Mutating a minibinder against a DUF3303 protein

The target was a DUF3303 domain-containing protein from Candidatus Lokiarchaeota.

Target sequence: MIFITTQWTPYNKVDEWFKIFQEVKGKIPSIVKKWQTFALPDENRGIKGYNIIMVEKGNADEALIEIGKLFAPFWKIEGFAMKIETALSMRDAVKVSGKSL

Starting binder sequence: GLEELKKELEKLVEDFAKENGIDESIFTIKVIPLGKKPTEFILIVDIDVENLSSEKKSKAIDLSFEAMAKVMRYVAEQ

Backbone model:
């Protein structure tokens, strides 16, 4: 199962962001297999970040809740925005479609 | 500039891995320029935690947030 988080943090909220990170430090779910982070400045909204989070199969409901809990403290930041999406692996997309690659 | 940010992030990985007893090889960090301006880039942090204990998985992923903090401060200073 793949989760994609997208978040925006205002440029003038970096210190607040870091303080909140200290509160959530060390609380990442053990069901995570891989974590990728991408970041780039977004002139309209601040720093745009993506996390691509691979979790073990059979843990999707638990993973969504734990990822939500991890990021929820950051919602206090004025101007912070985020979304959480799910994606299929290419292998699982083939199973759903019934097609061969 | 971005070369200085790269060096800071490389040192972050080295220090973080050492401090937490984690093999540095699970981390890959890249800063890719997208243009001439010092704010035109992409940060990439890749962390392979599959073979770590639950405690060390959580600690290893903290590096992603530490790297984000450095990038945010860098951009704010430009």
């Amino acid at each position: 199962m793949i989760f994609i988080t997208t978040q925006w943090t205002p440029y003038n909220k970096v210190d607040e962001w870091f303080k909140i990170f200290q509160e959530v430090k060390g609380k990442i779910p053990s069901i995570v297999k891989k974590w990728q982070t991408f970041a780039l400045p977004d002139e309209n909204r601040g720093i745009k970040g993506y996390n691509i989070i691979m979790v073990e199969k059979g843990n999707a409901d638990e993973a969504l809740i734990e990822i939500g809990k991890l990021f929820a403290p950051f919602w206090k930041i004025e101007g912070f925005a985020m979304k959480i999406e799910t994606a299929l692996s290419m292998r699982d997309a083939v199973k759903v479609s019934g097609k061969s690659l | 500039g971005l070369e200085e940010l790269k060096k800071e992030l490389e040192k972050l990985v080295e220090d973080f891995a050492k401090e937490n007893g984690i093999d540095e090889s699970i981390f890959t960090i890249k800063v890719i320029p997208l243009g001439k301006k010092p704010t035109e880039f992409i940060l990439i942090v890749d962390i392979d935690v599959e073979n770590l204990s639950s405690e060390k998985k959580s600690k290893a992923i903290d590096l992603s947030f530490e790297a984000m903090a450095k990038v945010m401060r860098y951009v704010a200073e430009q």

Every structure and binding outcome here was predicted by computation, not measured.

1. The first variant carried I42V, in the binder's second strand, where I42 only grazed the target's F38, A39 and L40. It was predicted to bind about as well as the starting design, which stayed on as the incumbent, the best design so far. The valine rested against target L40, and the isoleucine's extra carbon had apparently contributed little.

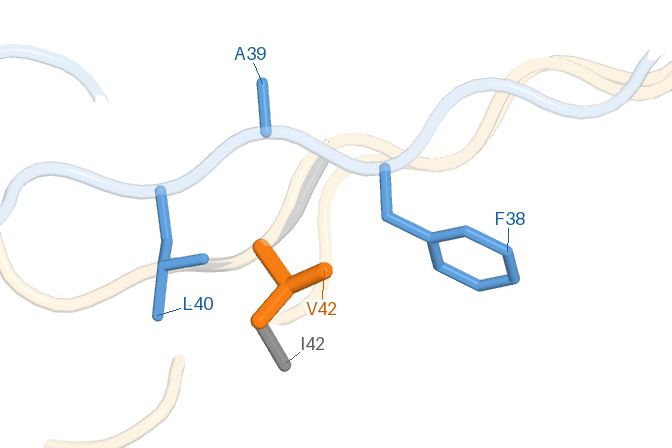
Binder mutation I42V beside target F38, A39 and L40, with the old side chain in gray, the new one in orange and the target's residues in blue. Dashes in these pictures mark polar contacts in a single prediction; some don't hold up in repeat predictions, and the text doesn't count them.

2. Next came I61L, in the binder's second helix, where I61 nestled against target I28, V32 and W35. This variant was predicted to bind worse. Leucine reached the same partners, but farther along the helix, binder D62 lost touch with target F21, and binder A69 with target W17. Since the two side chains are equal in size, their different branching may have altered how the helix sat.

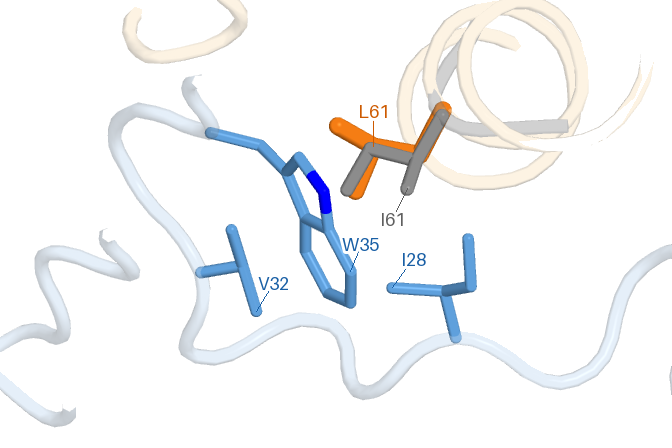
Binder mutation I61L with target I28, V32 and W35.

3. F65L changed a helix residue whose ring lay among the target's W17, F21, I28, W35, L70, F71 and F74. Predicted binding was far worse. The binder could not be placed reliably on the target, so there were no new contacts to interpret. Leucine was probably too small, and the wrong shape, to fill this largely aromatic pocket.

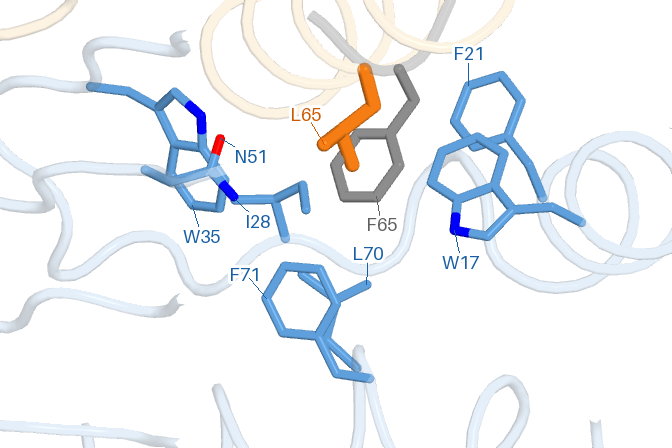
Binder mutation F65L among target residues including W17, F21, W35 and F71.

4. This variant combined T28G, I42M and S58K. Binder T28, in the first strand, had no consistent contact with the target, and I42 skimmed target F38, A39 and L40. Binder S58, in the second helix, sat against target G26 and hydrogen-bonded to the backbone of G26, K27 and I28. The prediction was essentially unchanged, and the incumbent stayed. Glycine found no steady partner, methionine leaned on target F38, and lysine only brushed target G26 and I28, while binder A69 parted from target W17. The serine's bonds seemed dispensable, unless a gain elsewhere masked their loss.

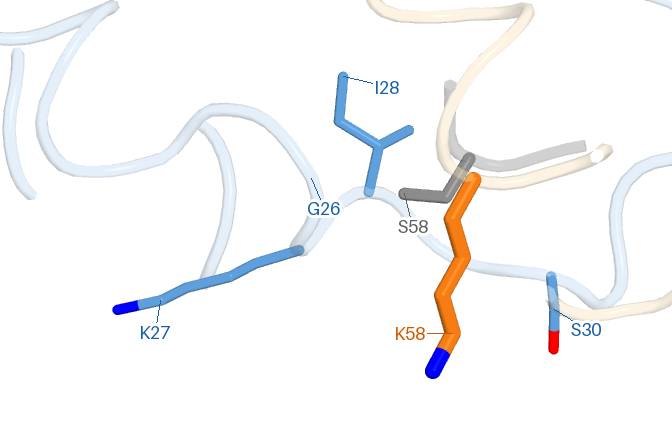
Binder mutation S58K near target G26, K27, I28 and S30.

5. V49Y fell in the loop after the binder's second strand, where V49 touched target V32 and K33 and shared a backbone hydrogen bond with K33. The variant was predicted to bind worse than the incumbent. Tyrosine lay along target K33, K34 and W35 and bonded to the backbone of W35. However, binder positions 49 and 50 lost their backbone bonds to target K33, and binder D46 its hydrogen bond to target Q36. The bulky ring likely pried at the end of the strand pairing.

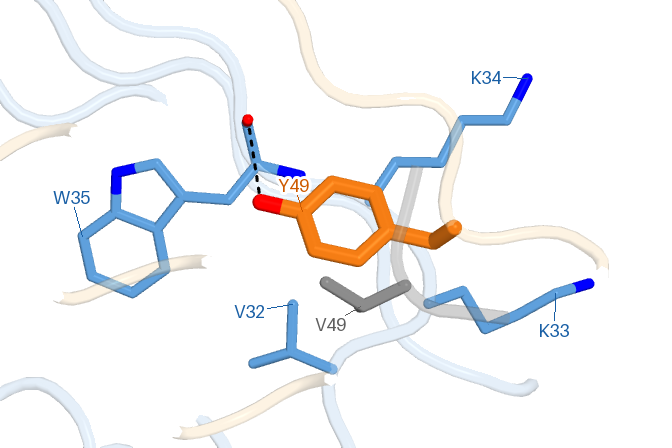
Binder mutation V49Y alongside target V32, K33, K34 and W35.

6. F65R put arginine in place of the binder ring surrounded by target W17, F21, W35 and their hydrophobic neighbors. It was predicted to bind far worse, and no dependable bound arrangement emerged. Burying a charge in such a greasy pocket would presumably cost more than the arginine could recover.

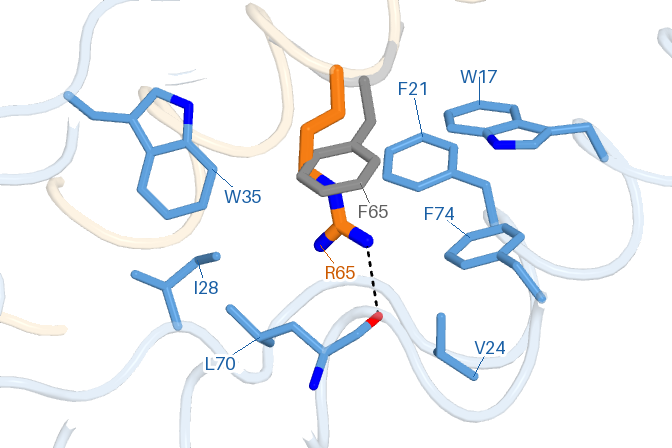
Binder mutation F65R among target residues including W17, F21, W35 and F74.

7. I42S, K57F and V75L came together. Binder I42 lightly touched target F38, A39 and L40. Early in the second helix, K57 met target S30 and hydrogen-bonded to the backbone of S30 and V32; near its end, V75 fitted against target Y11, P41 and I47. The trio was predicted to bind far worse. With no trustworthy placement of the binder, contacts could not explain the result or single out a mutation.

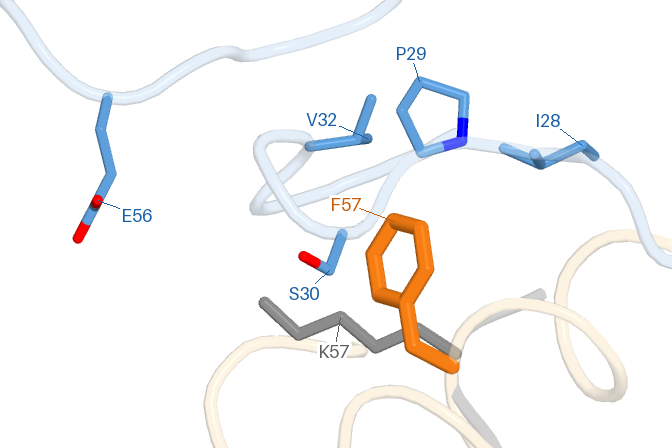
Binder mutation K57F near target I28, P29, S30, V32 and E56.

8. R73Y altered a residue late in the binder's second helix, where arginine lay against target V14 and F18. This variant was predicted to bind far better and became the incumbent. Tyrosine kept both partners and added a hydrogen bond to target D15. Elsewhere, binder I42 settled onto target F38, while binder D62 and A69 lost contact with target F21 and W17, respectively. A rigid ring probably suited this hydrophobic patch better than a flexible, charged chain, with its hydroxyl well placed for the nearby aspartate.

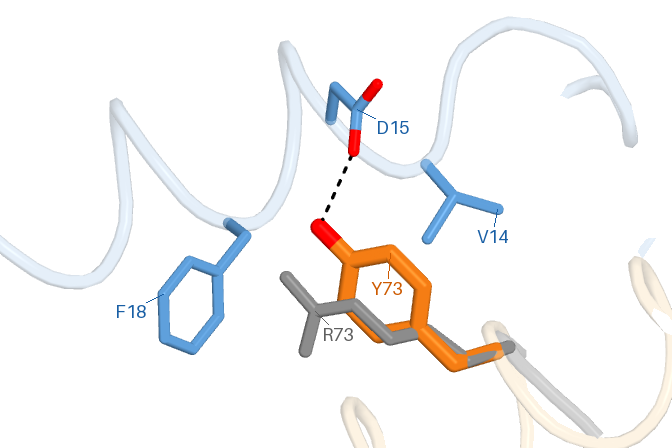
Binder mutation R73Y with target V14, D15 and F18.

9. With Y73 carried forward, I44V shortened a binder strand residue that rested on target F38. The variant was predicted to bind much like the incumbent and was not adopted. Valine still reached F38, suggesting that either branched side chain sufficed.

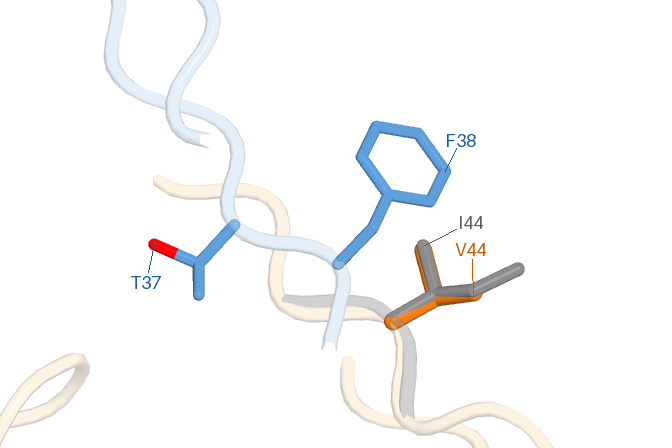
Binder mutation I44V beside target T37 and F38.

10. The next variant joined F41D, E50L and A69L. In the binder's strand, F41 leaned on target P41; in the loop, E50 held target K33 through a backbone bond and a salt bridge; and in the helix, A69 touched target F18. Binding was predicted to be far worse. Aspartate only skimmed target A39 and L40, L50 kept the backbone bond without the salt bridge, and L69 reached target W17 as well as F18. Among other shifts, binder Y73 came off target F18, and binder L43 and M68 off target A39. The lost ring, the lost charge pair or crowding of the helix could each have contributed.

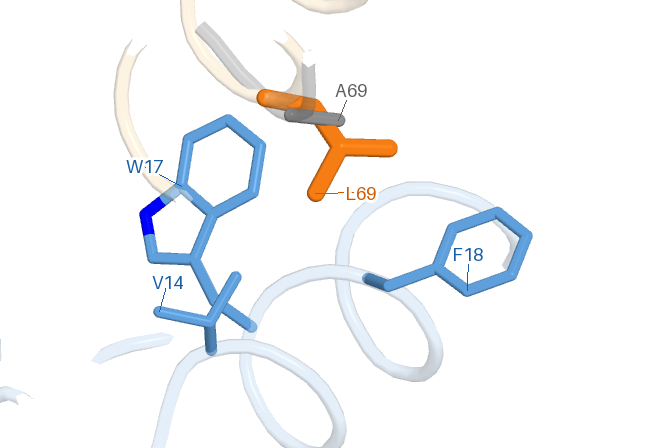
Binder mutation A69L with target V14, W17 and F18.

11. M72I, Y73K and V75L reworked the end of the binder's second helix. M72 had sat among target T9, V14, W17 and I47, Y73 had engaged target V14, D15 and F18, and V75 had met target Y11, P41 and I47. Together they were predicted to make the design bind far worse. Isoleucine fell short of target T9, and lysine merely grazed target F18, while leucine kept the valine's partners. Binder F41 and I42 also lost hold of target P41 and F38. Removing the tyrosine plausibly hurt, given variant 8, but its share was not isolated.

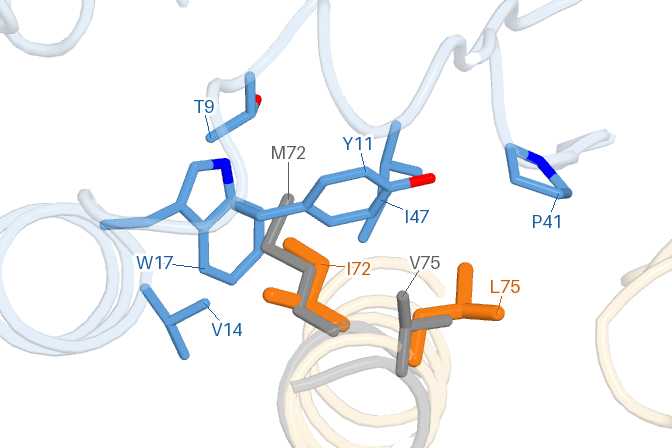
Binder mutations M72I and V75L with target T9, Y11, V14, W17, P41 and I47.

12. K57R exchanged one positive side chain for another, where the binder's lysine touched target S30 and bonded to the backbone of S30 and V32. Predicted binding hardly moved, and the incumbent remained. Arginine preserved those hydrogen bonds and formed a salt bridge with target E56. Charge pairs exposed to water often add little, which may have been the case here.

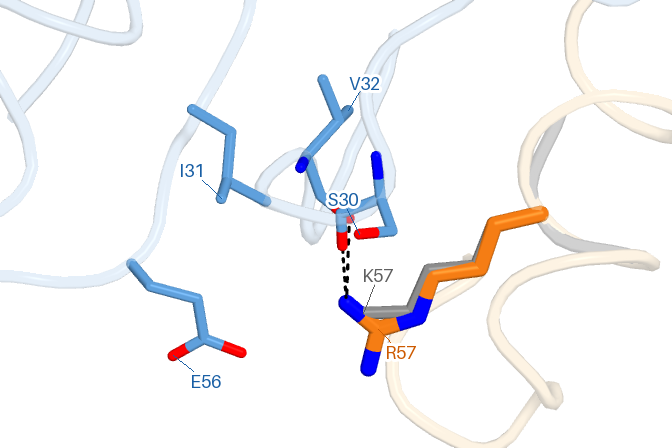
Binder mutation K57R near target S30, I31, V32 and E56.

13. F41I, L43V and S64L were tried as a set. Binder F41 lay on target P41, L43 contacted target A39 and paired with its backbone, and the helix residue S64 hydrogen-bonded to target W35 and T37. The result was predicted to bind far worse. Isoleucine scarcely reached target P41, valine retained only the backbone bond, and leucine touched target W35 without the serine's hydrogen bonds. Contacts also shifted along the strand. Poorer packing there and the missing hydroxyl were both plausible causes.

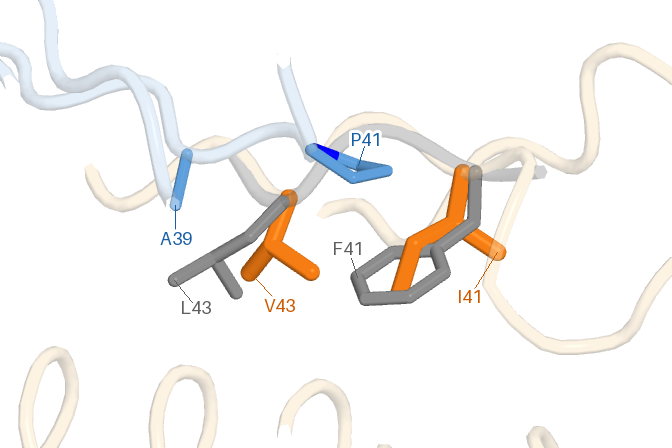
Binder mutations L43V and F41I beside target A39 and P41.

14. Another set comprised D46W, S64L and F65M. In the incumbent's strand, D46 formed a salt bridge with target K34 and a hydrogen bond with target Q36. Binder S64 bonded to target W35 and T37, and F65 filled the aromatic pocket. The variant was predicted to bind far worse. Tryptophan lay against target Q36 and leucine against target W35 and T37, without those polar bonds, while methionine reached only target W17 and F21. An underfilled pocket would fit the earlier results at position 65, although the other mutations may also have mattered.

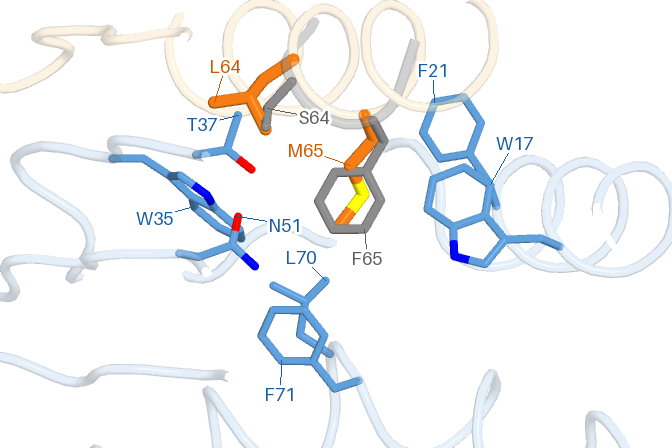
Binder mutations F65M and S64L among target residues including W17, F21, W35 and T37.

15. I61W enlarged the binder side chain that met target I28, V32 and W35. The prediction was for far worse binding. Tryptophan kept those partners and spread onto target K33 and K34, but binder V49 lost its contact with target V32, binder K57 its bond to that residue's backbone, and binder D46 its hydrogen bond to target Q36. Taken with I61L, this suggested a site sensitive to shape, where touching more of the target could unsettle the neighbors.

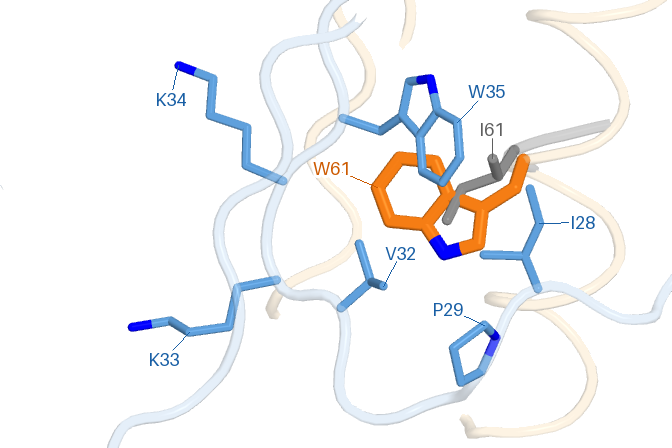
Binder mutation I61W with target I28, P29, V32, K33, K34 and W35.

16. I42R, F65L and E66F followed. Binder I42 now rested on target F38 and L40, F65 occupied the aromatic pocket, and E66 touched target F21 while forming a salt bridge with target K25. This combination was predicted to bind far worse. Arginine made only glancing contacts, leucine retained just F21 from the target's pocket, and F66 met target F18 and F21 but gave up the salt bridge. F65L had been damaging alone, so it was a likely contributor, and a new ring next door did not rescue the variant.

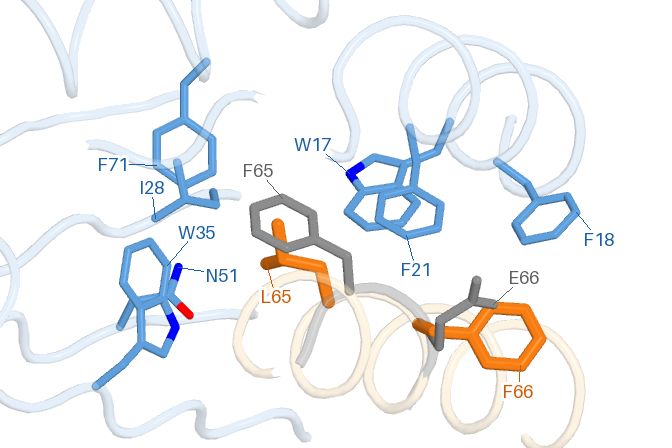
Binder mutations F65L and E66F among target residues including W17, F18, F21 and W35.

17. This variant brought together I42M, L43M and A76V. Binder I42 lay against target F38 and L40, L43 touched target A39 and bonded to its backbone, and A76, near the end of the helix, had no lasting target contact. It was predicted to bind better and became the incumbent, with all three mutations retained. M42 stayed on target F38, M43 preserved both interactions with target A39, and V76 reached target Y11. That added hydrophobic contact was a plausible source of the gain, but none of these mutations was tested alone.

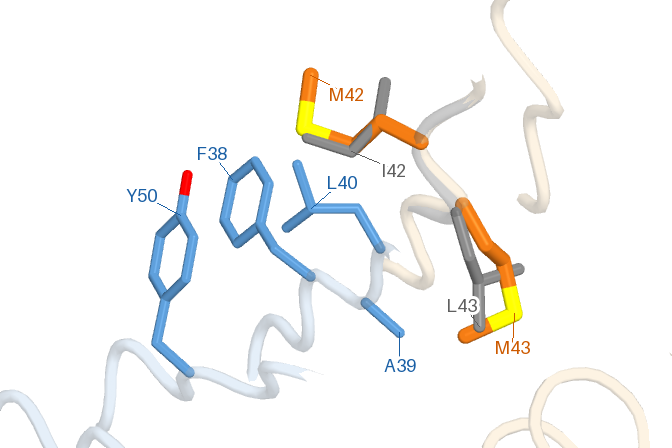
Binder mutations I42M and L43M beside target F38, A39, L40 and Y50.

18. F41D was then made alone on the new incumbent, replacing the binder ring that leaned on target P41. It was predicted to bind far worse and was discarded. Aspartate only brushed target A39, L40 and P41, and binder V75 also lost contact with that proline. A short, charged side chain was probably a poor cover for this nonpolar patch, which may also help explain variant 10.

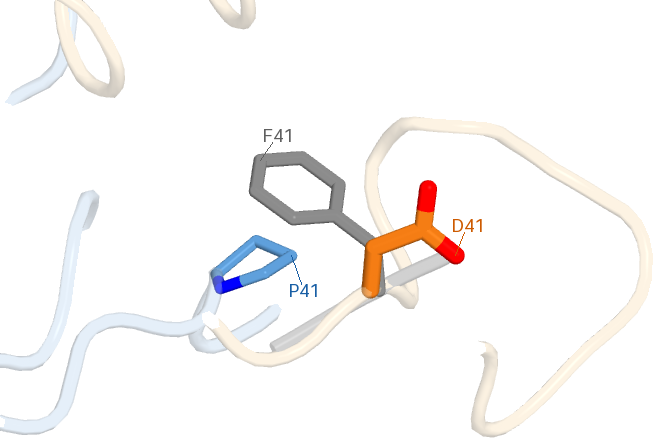
Binder mutation F41D next to target P41.

The best design overall was variant 17, which carried I42M, L43M, R73Y and A76V and was predicted to bind far better than the starting design.

Final binder sequence: GLEELKKELEKLVEDFAKENGIDESIFTIKVIPLGKKPTEFMMIVDIDVENLSSEKKSKAIDLSFEAMAKVMYYVVEQ

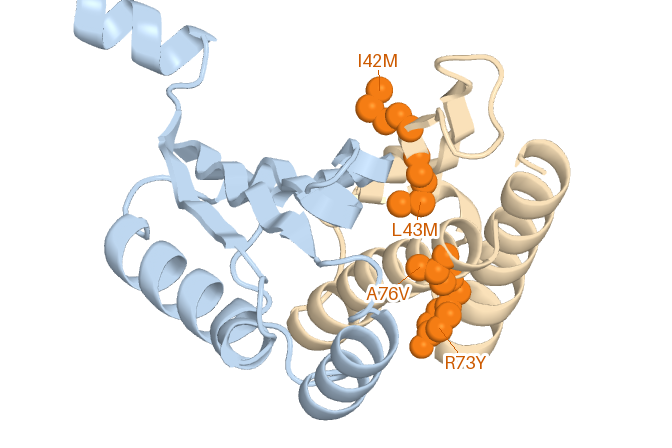
The whole final complex, with the target in pale blue, the binder in pale orange and the side chains that differ from the start as orange spheres.

The predictions favored a binder that offered this target both a strand and a helix. The strand and following loop paired with the backbone of target A39, T37, W35 and K33 through binder positions 43, 45, 47 and 50. At one end, phenylalanine at 41 covered target P41; at the other, a compact valine at 49 was preferred to tyrosine. Binder positions 42 and 44 tolerated modest hydrophobic exchanges.

On the binder's helix, the predictions favored phenylalanine at 65 for the aromatic pocket, isoleucine at 61 against target I28, V32 and W35, and tyrosine at 73 to cover target V14 and F18 while bonding to D15. The best design also had a hydrogen-bonding serine at 64, a long hydrophobic methionine at 72 and valines at 75 and 76, although their separate contributions were untested. The changes to avoid, by these predictions, were aspartate at 41, a smaller or charged side chain at 65, a bulky ring at 49, and extra bulk or different branching at 61.